Nanobody changes against a phosphoribosyltransferase domain-containing protein

A leucine on a helix of the target, a phosphoribosyltransferase domain-containing protein, sits at the center of a hydrophobic patch bordered by charged residues. All structures and outcomes here come from computation, and none from an assay.

Target: MEKHFLDEETLIQDAFRLGVKILESGFRPTFIVGLWRGGSSVGIYVQECLQTLGVKTDHISLRTSYKGQPAYQSMVNNPEDIRVHGTQYLVENLNADDGLLIVDDVFSSGQNISAVLQRLKKHLKCNLPTDIRIATLYQKPSMNQTDFGPDYYLHETDDWLVFPYELTGLSIEEIAQHKPHVSPLLVHDLVETAPEA

Starting nanobody: DVQLVESGGGLVQPGGSLRLSCAASESIARSLTMAWYRQGPGEQRELVAVIRFFDFTTYADSVKGRFTISRDNAKNMVYLLMSNLRPEDTAVYYCNRGPNDPWGQGTQVTVSS

Co-folded model of the target and the binder:
Amino acid sequence: MEKHFLDEETLIQDAFRLGVKILESGFRPTFIVGLWRGGSSVGIYVQECLQTLGVKTDHISLRTSYKGQPAYQSMVNNPEDIRVHGTQYLVENLNADDGLLIVDDVFSSGQNISAVLQRLKKHLKCNLPTDIRIATLYQKPSMNQTDFGPDYYLHETDDWLVFPYELTGLSIEEIAQHKPHVSPLLVHDLVETAPEA
Amino acid sequence: DVQLVESGGGLVQPGGSLRLSCAASESIARSLTMAWYRQGPGEQRELVAVIRFFDFTTYADSVKGRFTISRDNAKNMVYLLMSNLRPEDTAVYYCNRGPNDPWGQGTQVTVSS
């Protein structure tokens, strides 16, 4: 599985293209949810594109969390252990005639979106927007664990995507090669002892 | 340009059955919500049946127990099985992801004795 490094300029341009694709479909969202982390970044550009083209939206970022770090993958089987933060604003402000746009950088398993949808369905009931759409830059259909997918996307891939804001899981050599402006920032002249316990 | 096509309408006697089909692109067919609407002569378009994420379905009271919405993601199809049809079910039927998308041409269902 080969890593595909995305540069920031390409990501920004693609996020604006995603915004145009949404507009051209005829969908006029009234509310945008950006899923932390990449969905918040992509969502900013999508919202800016839509607002510039005359579509005004409200917005919020949501995140998911699990009890205990080692349970990430196993917690897919225990939805009660998935917390979705920030939904209160949506519960208070959404109604059935709203158009809700959920934004992420990549649709892979879809489990974070599934958790958000479960929470919204439970709490909004008859106020749940009748028109909910998903927009991502990428999707990985082979990894999809849901019965739905993104309504809007630009690319499909099976590659390991490395987004511009990602450093975790990269070697020092990979950072130097693909993120040359970041690499010098990580090598600071600090008075240090052995790594912390 | 054409993202979805409704079909399967026709003339049917009261008590009869029809299956409407909506052929759509993969992204439309696998949307979080797909719905059937109808518009009778001189009437406003009304929601008939909805299939949502997790295969949750809802129906208008006037069709509950008689109509069934379903979808087949492998074929990118959404269906409306209509049973025990009545004259008041006469309408043009439309499928759509939601009210903000452009409408297709629909498919005419006529129930007459």

Numbering is sequential along each chain, with no antibody scheme. At the start, binder L32, F53 and F54 gather around that leucine, L117, while binder R97 and D101 form salt bridges with target D151 and R133, respectively. Each trial is made from, and compared with, the template, meaning the best design so far.

If the binder is given R52K+F54N, it will likely bind far worse. In CDR2, R52 hydrogen-bonds to the backbone of target P129, and F54 lies against target S114, L117 and Q118. The variant cannot be placed reliably, and either lost side chain could be responsible.

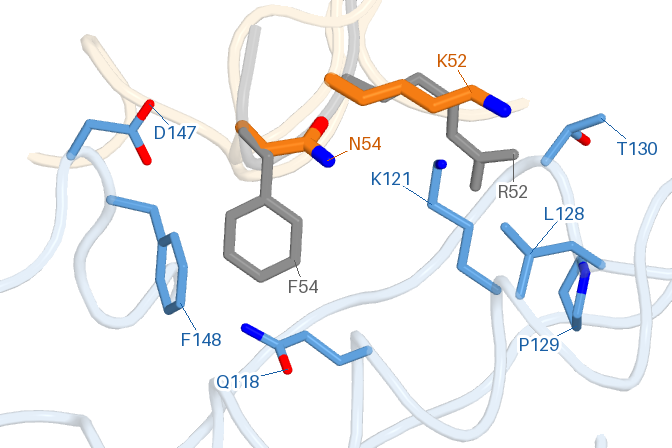
R52K+F54N laid onto the template's pose near target Q118, P129 and T130, with old side chains gray, new ones orange and target residues blue. Throughout, dashed lines are the polar contacts of just the one model drawn; a bond that most other predictions lack is treated as absent in the text.

Consider R97K+P99I in CDR3, which is predicted to worsen binding. Binder R97 pairs with target D151, whereas P99 has no lasting contact. Lysine keeps the charge but may miss arginine's reach, although no dependable pose emerges and the two changes cannot be separated.

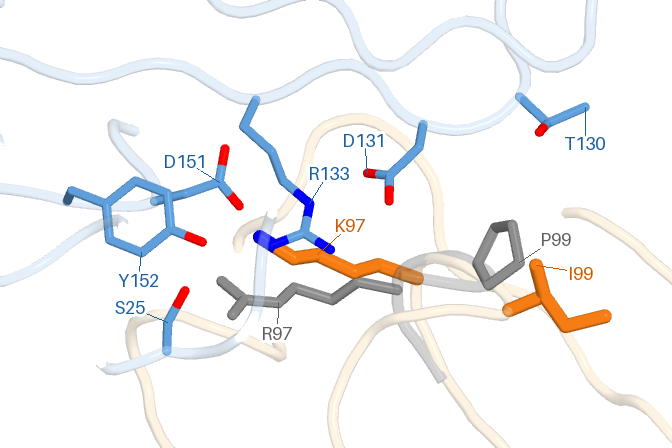
R97K+P99I laid onto the template's pose near target D131, R133 and D151.

Against the template, F53R+N100S sharply lowers predicted affinity. F53 in CDR2 nestles among target L117, L128 and I132, while N100 in CDR3 only grazes target G26. The variant's placement is uncertain. A charge among hydrophobic side chains is a plausible cause, but it is not isolated here.

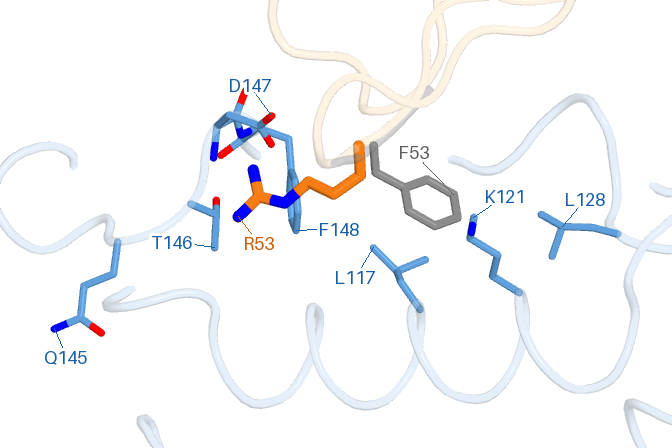
F53R laid onto the template's pose near target L117, K121 and L128.

When F54M is applied, binding should weaken. Methionine is still hydrophobic, yet the variant finds no convincing pose. The target helix at S114, L117 and Q118 may prefer a flat, rigid ring to a flexible chain.

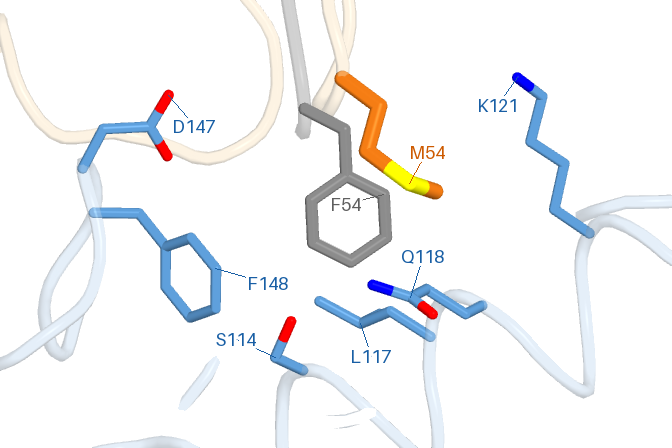
F54M beside target S114, L117 and Q118.

Given F53D, the binder will likely bind much less well. A small carboxylate replaces the ring that meets target L117, L128 and I132, and no reliable pose remains. Lost hydrophobic contact and the cost of burying a charge probably both contribute.

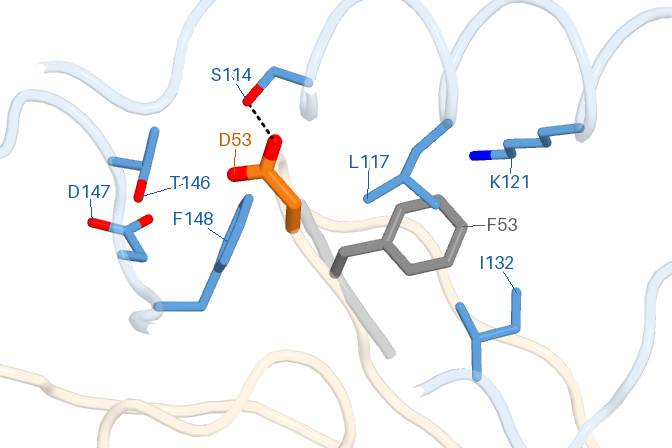
F53D near target L117, K121 and I132.

Consider N100T, which is expected to improve binding. Where asparagine grazes only target G26, threonine also brushes F27, D131 and R133. Its branched side chain may fit this edge of the site better, though such light contacts explain little. N100T joins the template.

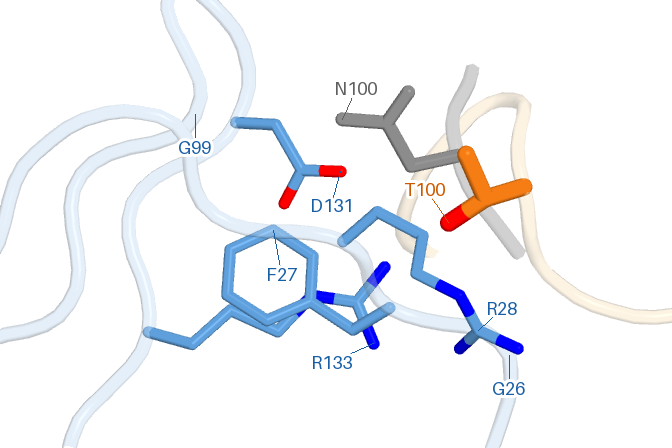
N100T near target G26, F27, D131 and R133.

Relative to this new template, R30F+F54Y greatly lowers computed affinity. R30 in CDR1 hydrogen-bonds to the target backbone at T146 and G149 and rests on D147 and F148. Phenylalanine offers no side-chain hydrogen bonds, and tyrosine adds a hydroxyl to the ring facing target L117. Either could hurt, and the variant has no trustworthy pose.

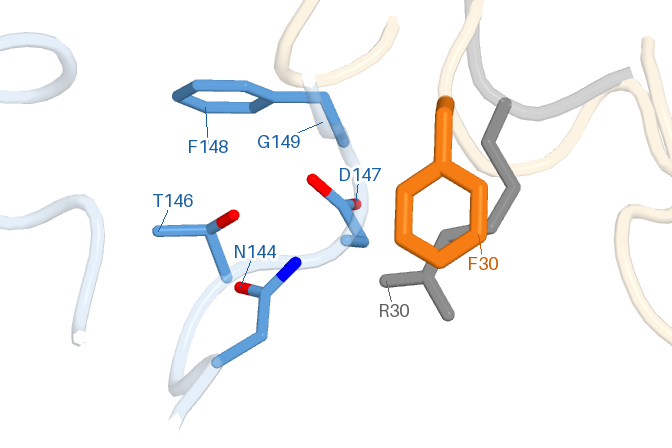
R30F beside target T146, D147, F148 and G149.

With T33N in CDR1, binding should strengthen. Threonine skims target T130, and asparagine extends that light contact to D131 and I132. Its longer amide side chain plausibly suits the polar backbone of this target strand, though no hydrogen bond appears in this trial. T33N is carried forward.

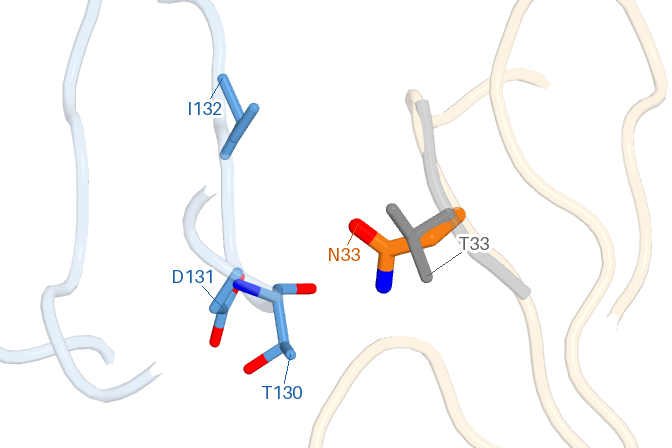
T33N beside target T130, D131 and I132.

If the binder carries P99R, it will likely bind far worse. Neither residue holds a steady target contact, and binder F56 even gains one with target L128, so contacts do not explain the result. Proline may help hold CDR3 in shape.

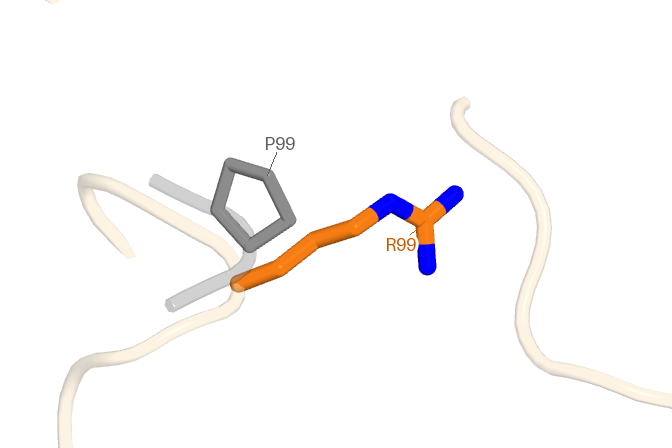
P99R, with no target residue near enough to draw.

Consider S31L+P99R, which markedly worsens predicted binding. Binder position 31 in CDR1 grazes target D151 before and after, and R99 now brushes target D97 and D131. Binder N33 gains a hydrogen bond to the backbone of target I132, while binder R30 and N73 lose theirs to T146 and D147. P99R is the likelier cause, since it is also damaging alone.

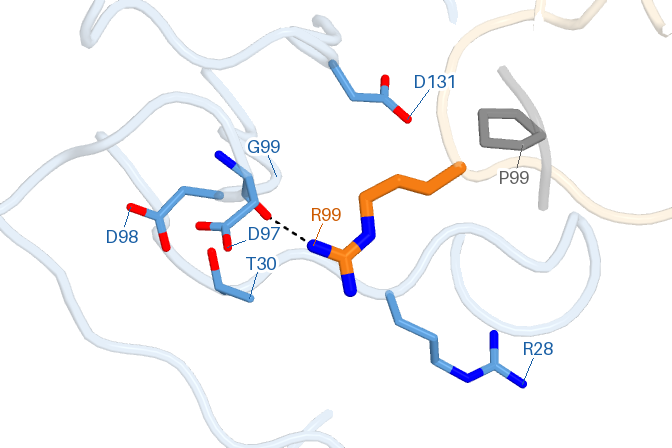
P99R near target R28, D97 and D131.

Compared with the template, R30Y steeply lowers modelled affinity. Tyrosine still rests on target F148 and keeps the backbone bond with G149, but loses arginine's hydrogen bond to T146. Binder N33 gains its bond to target I132 without making up the difference. This target loop may favor a flexible, positive side chain.

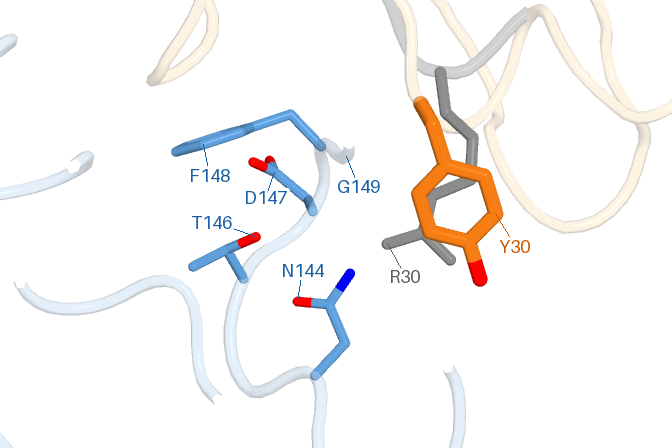
R30Y beside target T146, F148 and G149.

When S31L+R52F is applied, binding should strengthen. F52 gives up arginine's backbone hydrogen bond and lies across target L128, P129 and T130, a surface that seems to suit a ring. L31 still only grazes target D151. Binder N33 bonds to target I132, V50 meets T130, and R30 and N73 lose their bonds to T146 and D147. Those shifts also occur with S31L+P99R, so they do not explain the gain by themselves. Neither change is tested alone, and both enter the template.

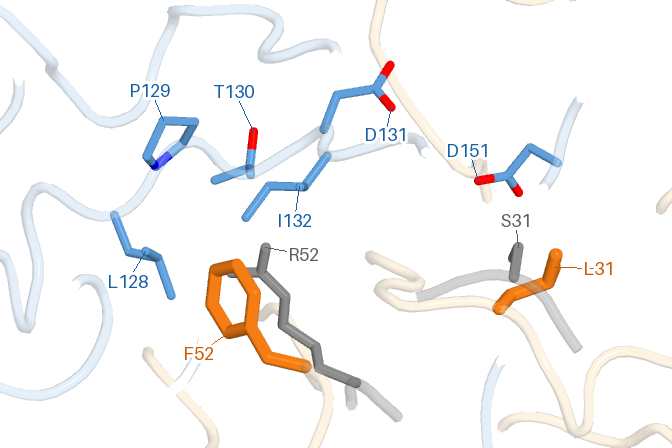
S31L+R52F near target L128, P129, T130 and D151.

Given L32T in CDR1, the binder will likely bind far more weakly. Leucine fills the pocket formed by target L117, I132, I134 and F148. Threonine gains a hydrogen bond to the I132 backbone but no longer reaches L117, and binder F54 loses L117 too. Hydrophobic bulk appears to matter more here than the added bond.

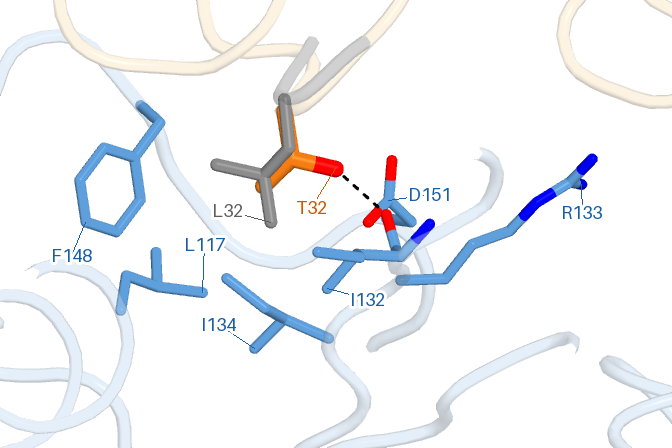
L32T among target L117, I132, I134 and F148.

Consider F53L, which is predicted to worsen binding greatly. In the template, the ring spans target L117, K121 and L128. Leucine meets target F148 instead, and binder F54 again leaves L117, which suggests that hydrophobicity without the ring's size and shape is not enough.

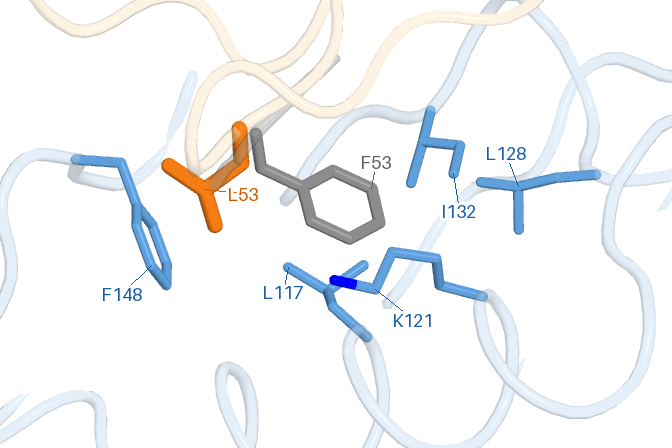
F53L near target L117, K121, L128 and F148.

Against the template, F53I+F54L lowers predicted affinity by a wide margin. I53 trades target L117, K121 and L128 for F148, and L54 loses the hold on L117 and Q118 without finding another. The smaller side chains seem unable to cover the helix.

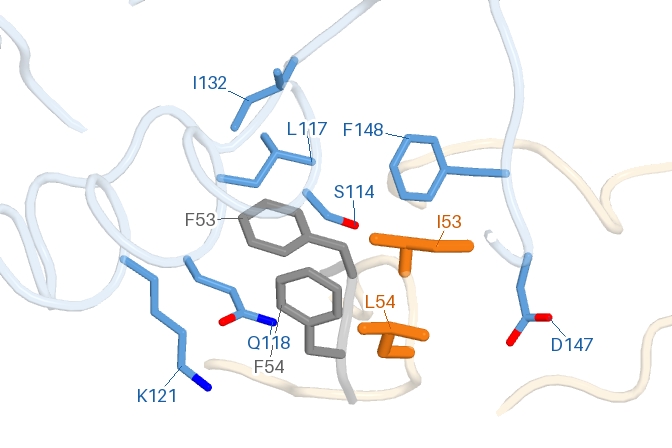
F53I+F54L near target L117, Q118, K121 and F148.

The best design overall carries S31L+T33N+R52F+N100T. It is predicted to bind far better than the start, and its interface is modelled with confidence.

Final nanobody: DVQLVESGGGLVQPGGSLRLSCAASESIARLLNMAWYRQGPGEQRELVAVIFFFDFTTYADSVKGRFTISRDNAKNMVYLLMSNLRPEDTAVYYCNRGPTDPWGQGTQVTVSS

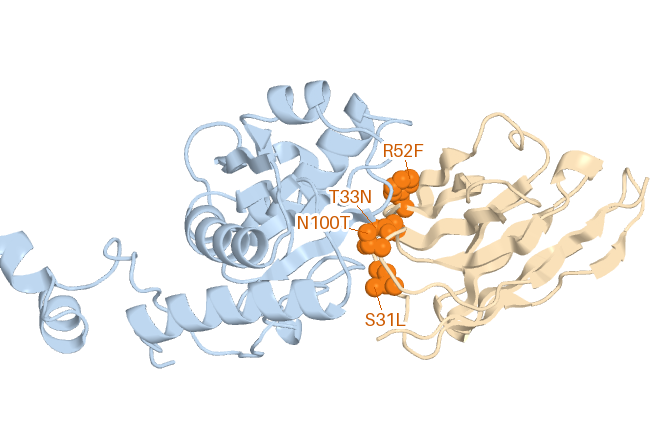
The final complex, with the target pale blue, the binder pale orange and the side chains that differ from the start as orange spheres.

The predictions favor a hydrophobic core around target L117, with leucine at binder position 32 and phenylalanines at 53 and 54. Beside it, binder F52 covers target L128 to T130, and F56 lies against target K121, K125 and L128. Around the core they favor polar side chains: binder N33 and T100 hydrogen-bond to the target backbone, and R97 and D101 pair with target D151 and R133. They also favor keeping binder R30 and P99, although the proline has no steady contact. On the binder, they argue against charged or aliphatic residues at 53, methionine at 54, threonine at 32, an aromatic ring at 30 and arginine at 99.